Antibody Fv designs against a PqqD family protein

The target is a PqqD family protein from Candidatus Competibacteraceae.

Target sequence: MIHKNSILIASNDQVSADLAPETSENMVVLSLADGIYYELKDVAARVWSLVQQPRPFQTVLDKILEEYDVDPARCENDLLALAEDLNRRGLLEITPNPASQASDFCKSQ

Starting Fv, with its heavy (H:) and light (L:) chains each numbered sequentially: VH: EVQLLESGGGLVQPGGSLRLSCAASGFTFDNIVMSWVRQAPGKGLEWVSAIFGSGSTAYYADSVKGRFTISRDNSKNTLYLQMNSLRAEDTAVYYCAKTLGGEGYWGQGTLVTVSS VL: DIQMTQSPSSLSASVGDRVTITCRASQSVRILLNWYQQKPGKAPKLLIYAASKLQSGVPSRFSGSGSGTDFTLTISSLQPEDFATYYCQQNNVLPPFTFGQGTKVEIK

Computed backbone of the complex, before any changes:
């Protein structure tokens, strides 16, 4: 389950190329394991560029909402679906908020 | 097992045409980038053309652009190379290949000879 | 187009020798470099993909290394069946997927 503080990062088991470098709105992602290409366009391509470094889900969402004129609730749902699809394909890693271990210990007391 | 079987090679005069076919089996063909690679007698390997899994995006070496057309029929697991305006320098063994990822495979090749 | 240059063009070696073949790209191909073995009258056979990953069924005496522009294929102890021509190929996401000119390994 993806939370607002979940960390999104592209997997090491892929490489990608920008098919439209002037706009960065058309990306190809190659899985190194099976040789399958995934094409990402428009908002999905921009999301992909943002997660080349570790980023919280909320940070990615906020950046997309700043850059695109889209409905916020629909954008959040679409970003969740994209992140889940990329994770299922092995292209995106999703990590829980790493700071939560200390708070779990404090809660039990 | 993975198999790639080329056919359609032969002797043709300069300016002529040939259509090569490659029957694929033993892997999921639909999402795999496929290439044609050729090797002239006594020479090295030369990449000729590639086509993406949907068949909508194709690439060609400058030496064949405008003369050769790569295509695929995913319902038949078959890759094609239509070769028009053939020249003596197109004489080679033509290989069908899957070269990306960890399952790199080649067919046996089919010989194309362009000679008067 | 990315040019691939192999070195040496040919070499002579004895069974048991350590053999090293290099491949240089004219611009970065990341790790997207394959090594192939080809024997006379046969199709090429994949040995190494993604610069260093060993293809299934290939003996462990074969290894690959490098990234960016400089790559190496090593055969740690040459066997009689290893006398062949070796090719590198870059597969840097988008075509063309160019080859090196080849390196012939001959018996001394």
């Amino acid at each position: 389950m993806i939370h607002k503080n979940s960390i999104l990062i592209a997997s090491n088991d892929q490489v990608s190329a920008d098919l439209a470098p002037e706009t960065s709105e058309n990306m190809v992602v190659l899985s190194l394991a099976d040789g399958i290409y995934y094409e990402l366009k428009d908002v999905a391509a921009r999301v992909w560029s943002l997660v080349q470094q570790p980023r919280p889900f909320q940070t990615v969402l906020d950046k997309i909402l700043e850059e695109y004129d889209v409905d916020p609730a629909r954008c959040e749902n679409d970003l969740l679906a994209l992140a889940e699809d990329l994770n299922r394909r092995g292209l995106l890693e999703i990590t829980p908020n790493p700071a939560s271990q200390a708070s779990d210990f404090c809660k039990s007391q | 097992e993975v198999q790639l079987l080329e056919s359609g090679g032969g002797l043709v005069q300069p300016g002529g045409s040939l259509r090569l076919s490659c029957a694929a089996s033993g892997f999921t063909f639909d999402n795999i980038v496929m290439s044609w690679v050729r090797q002239a007698p006594g020479k090295g390997l030369e990449w000729v053309s590639a086509i993406f899994g949907s068949g909508s995006t194709a690439y060609y070496a400058d030496s064949v652009k405008g003369r050769f057309t790569i295509s695929r029929d995913n319902s038949k697991n078959t890759l094609y190379l239509q070769m028009n305006s053939l020249r003596a320098e197109d004489t080679a063994v033509y290989y069908c290949a899957k070269t990306l990822g960890g399952e790199g495979y080649w067919g046996q090749g089919t010989l194309v000879t362009v000679s008067s | 187009d990315i040019q691939m240059t192999q070195s040496p063009s040919s070499l002579s070696a004895s069974v048991g020798d350590r053999v090293t073949i290099t491949c240089r790209a004219s611009q970065s191909v990341r790790i997207l470099l394959n090594w192939y073995q080809q024997k006379p009258g046969k199709a090429p056979k994949l040995l190494i993909y993604a610069a260093s990953k060993l293809q299934s069924g290939v003996p462990s005496r074969f290894s690959g290394s490098g990234s960016g522009t400089d790559f190496t294929l090593t055969i740690s102890s040459l066997q009689p069946e290893d006398f062949a021509t070796y090719y590198c190929q870059q597969n840097n996401v988008l075509p063309p997927f160019t080859f090196g000119q080849g390196t012939k390994v001959e018996i001394k």

All structures and binding effects here are computed predictions that experiments would have to confirm.

The first mutant combines H:I32L and H:G102A. In the starting design, which serves as the baseline, H:Ile32 grazes target Ile36 and H:Gly102 has no lasting contact. The modelled interface is essentially unchanged, so neither swap is kept. The leucine finds no regular partner and the alanine only brushes target Asp34 and Gly35, suggesting that little surface is buried either way.

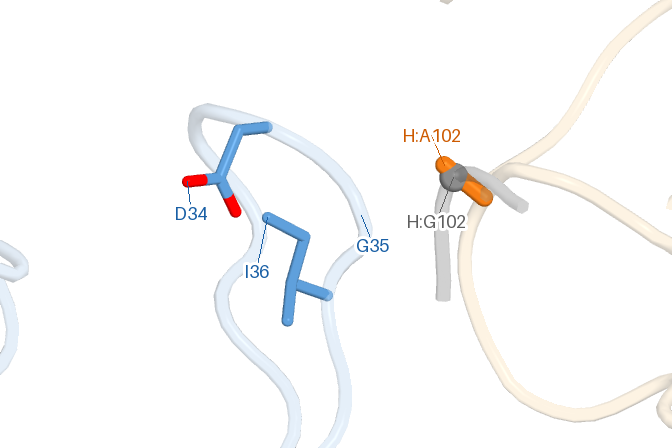
H:G102A near target Asp34, Gly35 and Ile36, with the old binder laid onto the new pose, the old side chain gray, the new one orange and target residues blue. Only one of the repeated predictions is pictured each time, with dashes for its possible hydrogen bonds; the text counts only contacts that most of the models share.

H:F52P replaces a CDR-H2 phenylalanine that lies against target Val28 and Tyr37. The modelled interface deteriorates. No reliable pose emerges, but proline probably cannot cover this hydrophobic patch as an aromatic ring does, and it may also distort the loop.

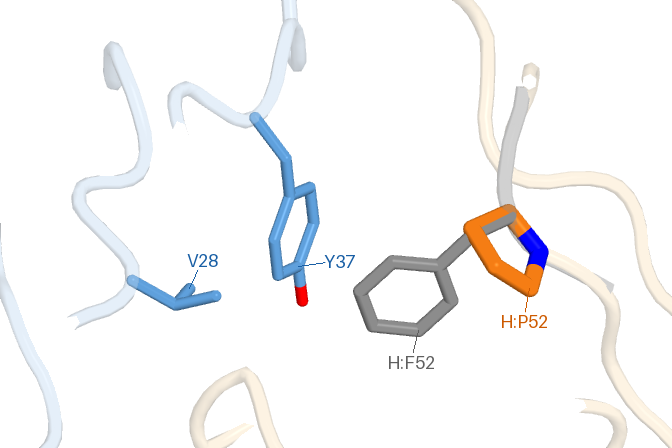
H:F52P with target Val28 and Tyr37, the mutant laid onto the earlier pose.

L:L32V and L:L94D change a pair of leucines, L:Leu32 resting on target Val15 and Leu30, and L:Leu94 on target Leu19. Together they make the modelled interface deteriorate, and the binder's placement becomes uncertain. A carboxylate beside a nonpolar leucine is a plausible cost, though this mutant cannot separate the two swaps.

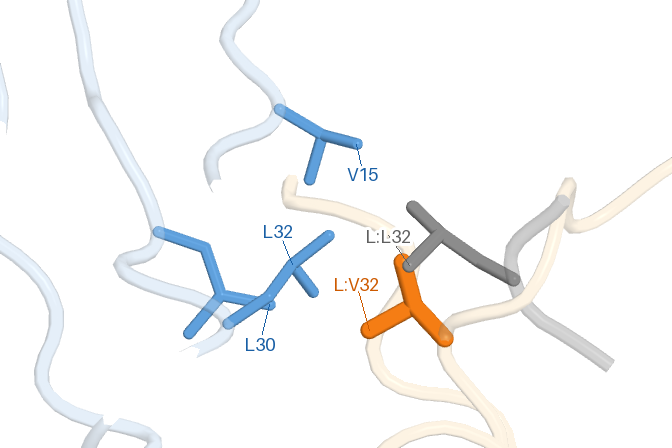
L:L32V with target Val15, Leu30 and Leu32.

L:R30K exchanges one positive side chain for another in CDR-L1, where the arginine leans on target Val15. The modelled interface holds level. The lysine's contacts cannot be read with confidence, but the arginine's guanidinium group appears dispensable in this baseline.

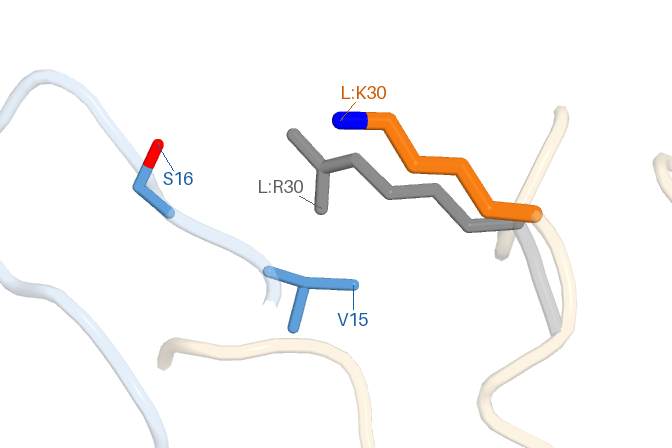
L:R30K with target Val15 and Ser16, the mutant laid onto the earlier pose.

The next mutant pairs L:L32I, at the leucine touching target Val15 and Leu30, with L:L94W, at the leucine touching target Leu19. The result is a deterioration of the modelled interface, with no dependable pose. Both replacements are hydrophobic, so shape may be the issue, whether the earlier branching of isoleucine, the bulk of tryptophan or both.

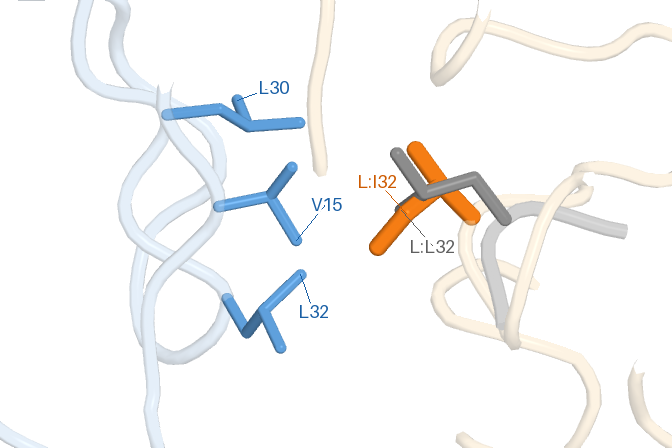
L:L32I with target Val15, Leu30 and Leu32.

H:G101F adds a ring to CDR-H3, at a glycine that skims target Asp34 and Gly35. The modelled interface stays much the same. The phenylalanine settles against target Leu30, Leu32 and Gly35, and H:Ser54 gains a hydrogen bond to target Glu39. These added contacts do not explain the flat result, and the swap is dropped.

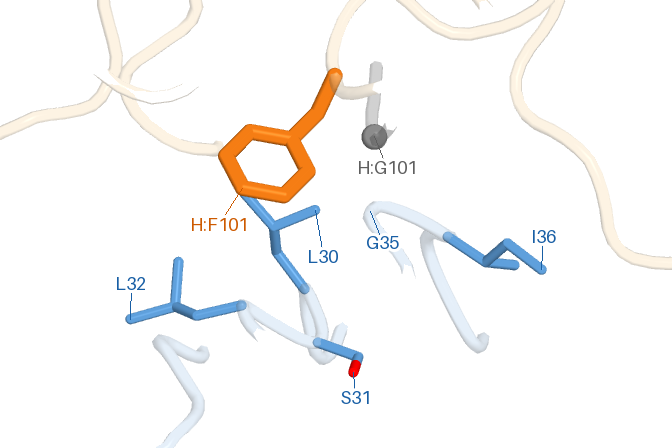
H:G101F with target Leu30, Ser31, Leu32, Gly35 and Ile36, the old binder laid onto the new pose.

H:N31S shortens a CDR-H1 asparagine that only just reaches target Tyr37. This makes no appreciable difference to the modelled interface. The pose is unresolved, though so marginal a contact presumably leaves little to lose.

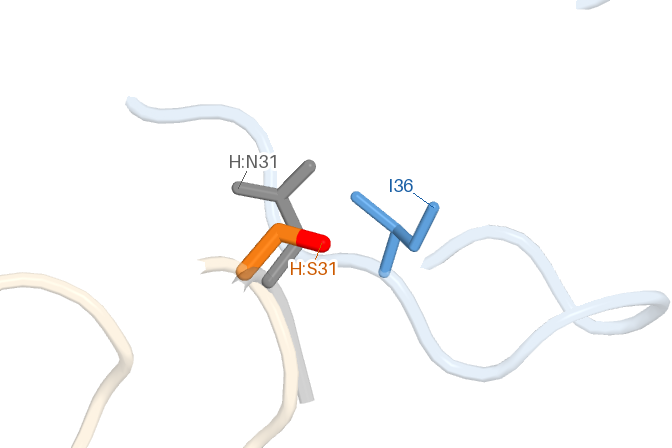
H:N31S near target Ile36, the mutant laid onto the earlier pose.

L:R30S and L:L32V trim two CDR-L1 side chains, the arginine on target Val15 and the leucine on target Val15 and Leu30. The modelled interface is about as good as the baseline's. The serine makes no persistent contact, the valine keeps target Val15, and H:Leu100 now meets target Leu30, perhaps making up for the shorter side chain. Valine at L:32 can thus be tolerated, which casts suspicion on L:L94D in the earlier pair without proving it responsible.

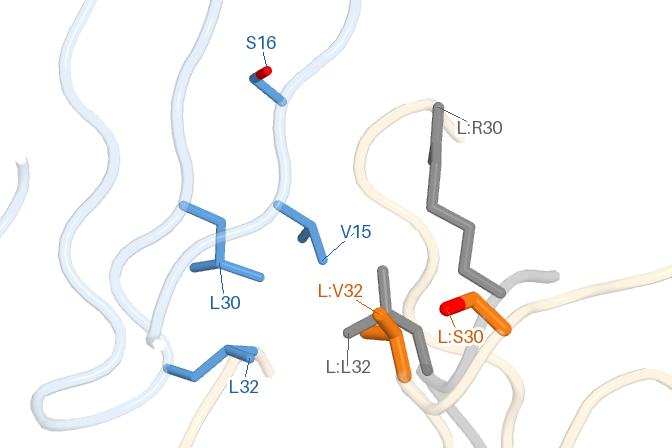
L:L32V and L:R30S with target Val15, Ser16, Leu30 and Leu32.

H:V33S puts a small polar residue where a CDR-H1 valine sits against target Tyr37. The modelled interface neither improves nor deteriorates noticeably. The serine cannot be placed with any certainty, but the valine seems to be a minor partner for the tyrosine.

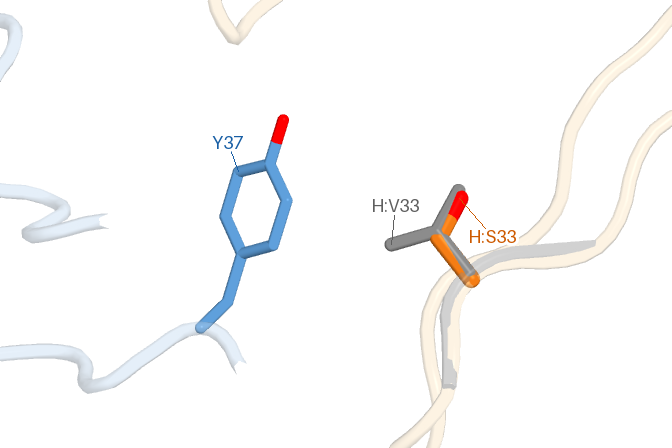
H:V33S with target Tyr37, the mutant laid onto the earlier pose.

L:L32K, made on its own, replaces the leucine lying on target Val15 and Leu30. Here the modelled interface deteriorates. There is no trustworthy pose to inspect, but burying a charged amine among these aliphatic side chains would probably cost it water without supplying a partner.

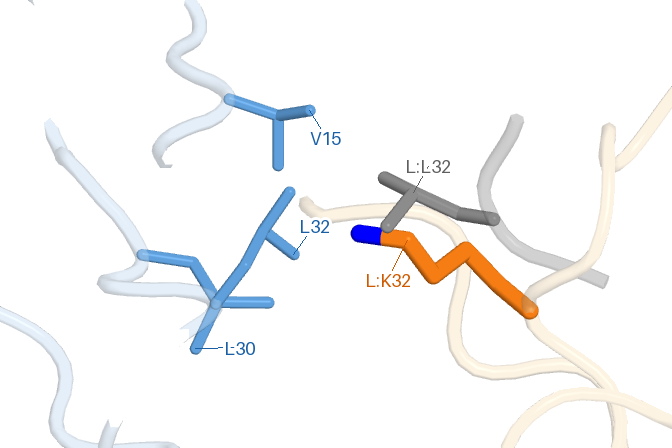
L:L32K with target Val15, Leu30 and Leu32.

L:R30Y offers an aromatic ring in place of the arginine beside target Val15. The modelled interface remains comparable to the baseline's. Where the ring goes is unclear, and the position seems fairly indifferent to side-chain type.

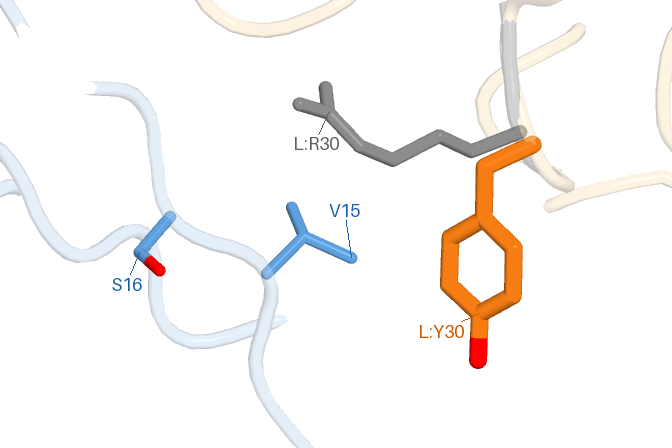
L:R30Y with target Val15 and Ser16, the mutant laid onto the earlier pose.

L:R30Q substitutes a neutral amide for the same arginine next to target Val15. No real change follows in the modelled interface. The glutamine touches the valine only lightly, while target Glu39 picks up contact with H:Phe52 and a hydrogen bond from H:Ser54. A positive charge at L:30 appears unnecessary for this level of predicted binding.

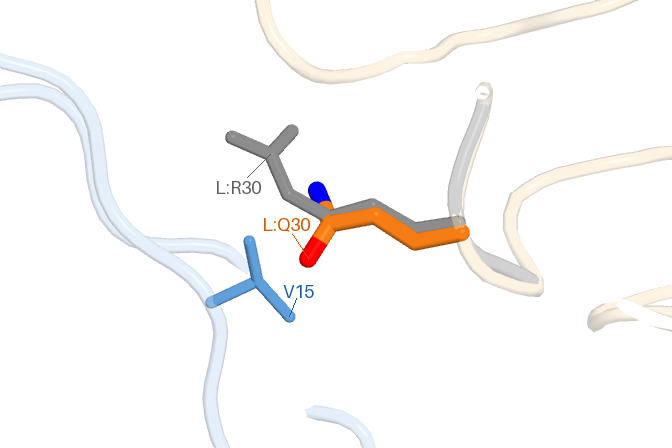
L:R30Q with target Val15, the old binder laid onto the new pose.

H:N31E is then combined with L:R30Q, altering the asparagine at the edge of target Tyr37 and the arginine on target Val15. The modelled interface comes out roughly even, with an uncertain pose. One swap adds a negative charge and the other removes a positive one, so charge at these sites probably matters little.

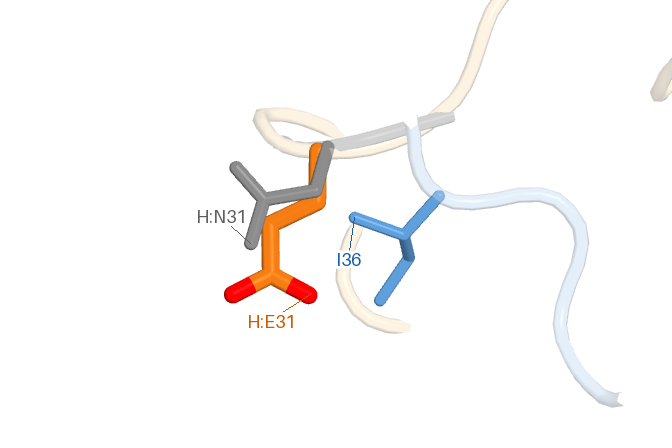
H:N31E near target Ile36, the mutant laid onto the earlier pose.

H:N31G and L:R30K revisit those residues, which respectively brush target Tyr37 and contact target Val15. The modelled interface is effectively unmoved. The glycine still grazes the tyrosine, and the lysine has no stable partner. H:Leu100 gains contact with target Gly35, and the backbone of L:Asn92 forms a hydrogen bond to target Tyr37, without evident net benefit. The starting design remains the baseline.

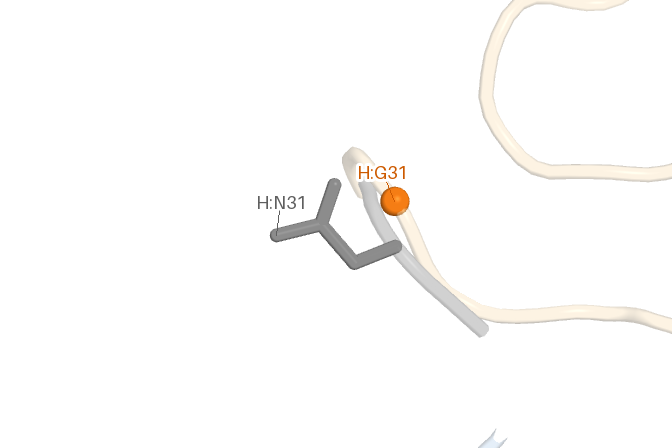
H:N31G, with the old binder laid onto the new pose and no target residue close enough to draw.

L:N92G removes the side chain of a CDR-L3 asparagine that has no consistent target contact in the baseline. The modelled interface improves, and this mutant becomes the baseline. The glycine's backbone hydrogen-bonds to target Tyr37, as does L:Asn91, and H:Gly101 forms a main-chain hydrogen bond with the backbone of target Gly35. Glycine's flexibility may let the loop settle more readily around the tyrosine. Asparagine made the L:92 backbone bond in the preceding mutant too, so that bond alone is unlikely to explain the gain.

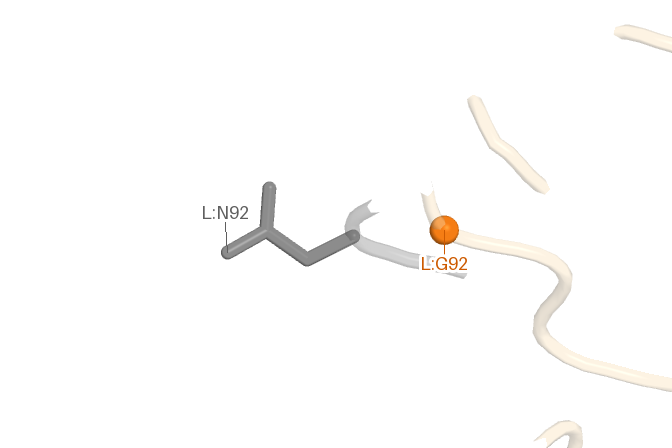
L:N92G, with no target residue close enough to draw.

H:G53F introduces a large side chain in CDR-H2, at a glycine whose backbone hydrogen-bonds to target Glu39. The modelled interface improves, and the swap joins L:N92G in the baseline. The ring spreads across target Leu19, Val28, Tyr37, Tyr38 and Glu39, while L:Leu32 gains contact with target Val15. The likely benefit is burial of a largely hydrophobic surface that glycine cannot cover, which seems to outweigh the loss of the backbone bond.

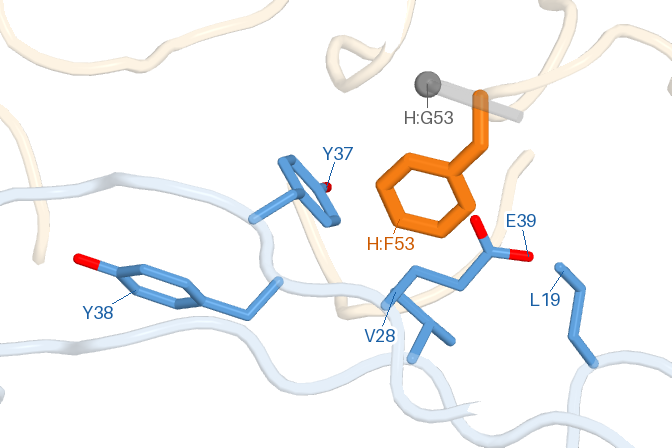
H:G53F with target Leu19, Val28, Tyr37, Tyr38 and Glu39.

L:L32V returns alongside L:N91Q. In the current baseline, L:Leu32 contacts target Val15 and L:Asn91 hydrogen-bonds to target Tyr37. The modelled interface improves greatly, and both swaps are carried forward. The glutamine keeps the bond to the tyrosine, lies against it and also bonds to the backbone of target Gly35. The valine nestles against target Leu30, Leu32 and Gly35. L:Arg30 now touches target Val15 and Leu32 and bonds to the backbone of target Asn12, while L:Lys53 loses a bond to the backbone of target Leu32. A longer amide beside a smaller hydrophobic residue may give a closer fit, but neither swap is tested alone, so the credit belongs to the pair.

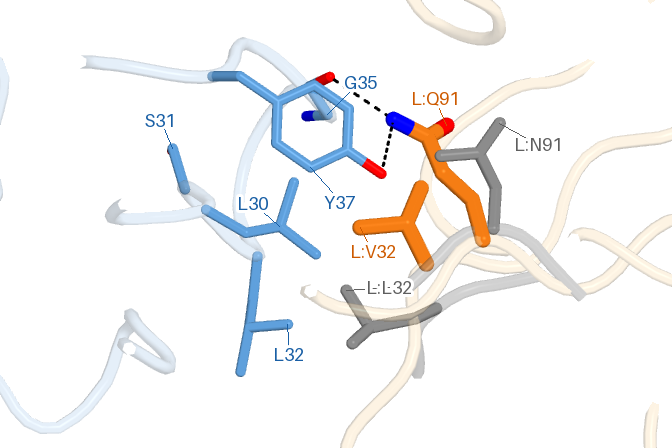
L:L32V and L:N91Q with target Leu30, Ser31, Leu32, Gly35 and Tyr37, the old binder laid onto the new pose.

L:A50K and L:Q91K introduce two lysines. L:Ala50, in CDR-L2, lightly touches target Leu32, Ala33 and Asp34, while L:Gln91 bonds to the backbone of target Gly35 and both bonds to and rests on target Tyr37. The modelled interface deteriorates sharply, and the baseline stands. No convincing pose is found. Lysine at L:91 would replace a well-matched amide with a charge, and lysine at L:50 may crowd the target loop despite the nearby aspartate. Either or both could be responsible.

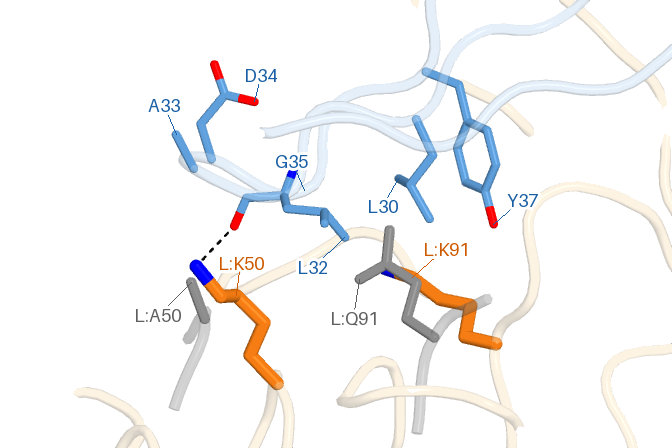
L:A50K and L:Q91K with target Leu30, Leu32, Ala33, Asp34, Gly35 and Tyr37.

The best design overall carries H:G53F, L:L32V, L:N91Q and L:N92G. Its modelled interface is greatly improved over the start, and its pose is predicted with confidence.

Final sequences: VH: EVQLLESGGGLVQPGGSLRLSCAASGFTFDNIVMSWVRQAPGKGLEWVSAIFFSGSTAYYADSVKGRFTISRDNSKNTLYLQMNSLRAEDTAVYYCAKTLGGEGYWGQGTLVTVSS VL: DIQMTQSPSSLSASVGDRVTITCRASQSVRIVLNWYQQKPGKAPKLLIYAASKLQSGVPSRFSGSGSGTDFTLTISSLQPEDFATYYCQQQGVLPPFTFGQGTKVEIK

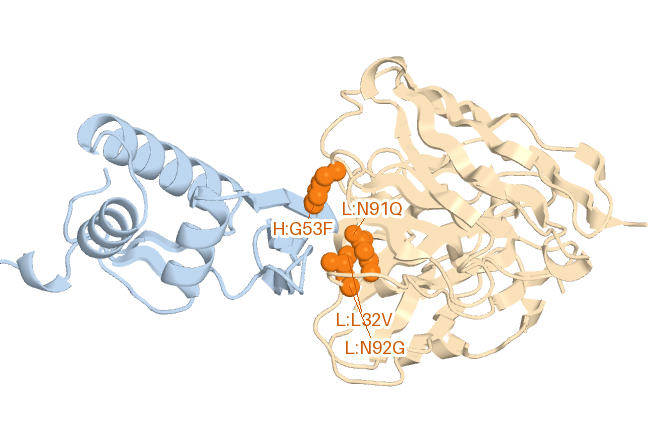
The whole final complex, with the target pale blue, the binder pale orange and the side chains that differ from the start as orange spheres.

The predictions favor a binder that surrounds target Tyr37 and covers the hydrophobic surface on either side. H:Val33, H:Phe52, H:Phe53, L:Gln91 and L:Phe97 all lie against this tyrosine, with hydrogen bonds to it from L:Gln91 and the L:Gly92 backbone. Aromatic rings at H:52 and H:53 suit the patch around target Leu19 and Val28. Aliphatic residues suit the rest, with L:Val32 at target Leu30, Leu32 and Gly35, L:Val93 spanning target Val15 to Ala17 as well as Val28 and Leu30, and L:Leu94 at Ala17.

The favored polar contacts rely heavily on the target's backbone, where L:Gln91 reaches Gly35, H:Gly102 reaches Asp34, L:Lys53 reaches Ala33 and L:Arg30 reaches Asn12. Glycine is preferred to asparagine at L:92, and glutamine at L:91 is favored together with valine at L:32. H:31 and L:30 tolerate varied side chains, although they are tested only in the starting design.

The predictions argue against proline at H:52 and lysine at L:32. Lysines at L:50 and L:91, and aspartate or tryptophan at L:94, are also best avoided, with the caution that each is tried only as part of a pair. Added bulk is favored selectively, since phenylalanine improves the modelled interface at H:53 but leaves it level at H:101.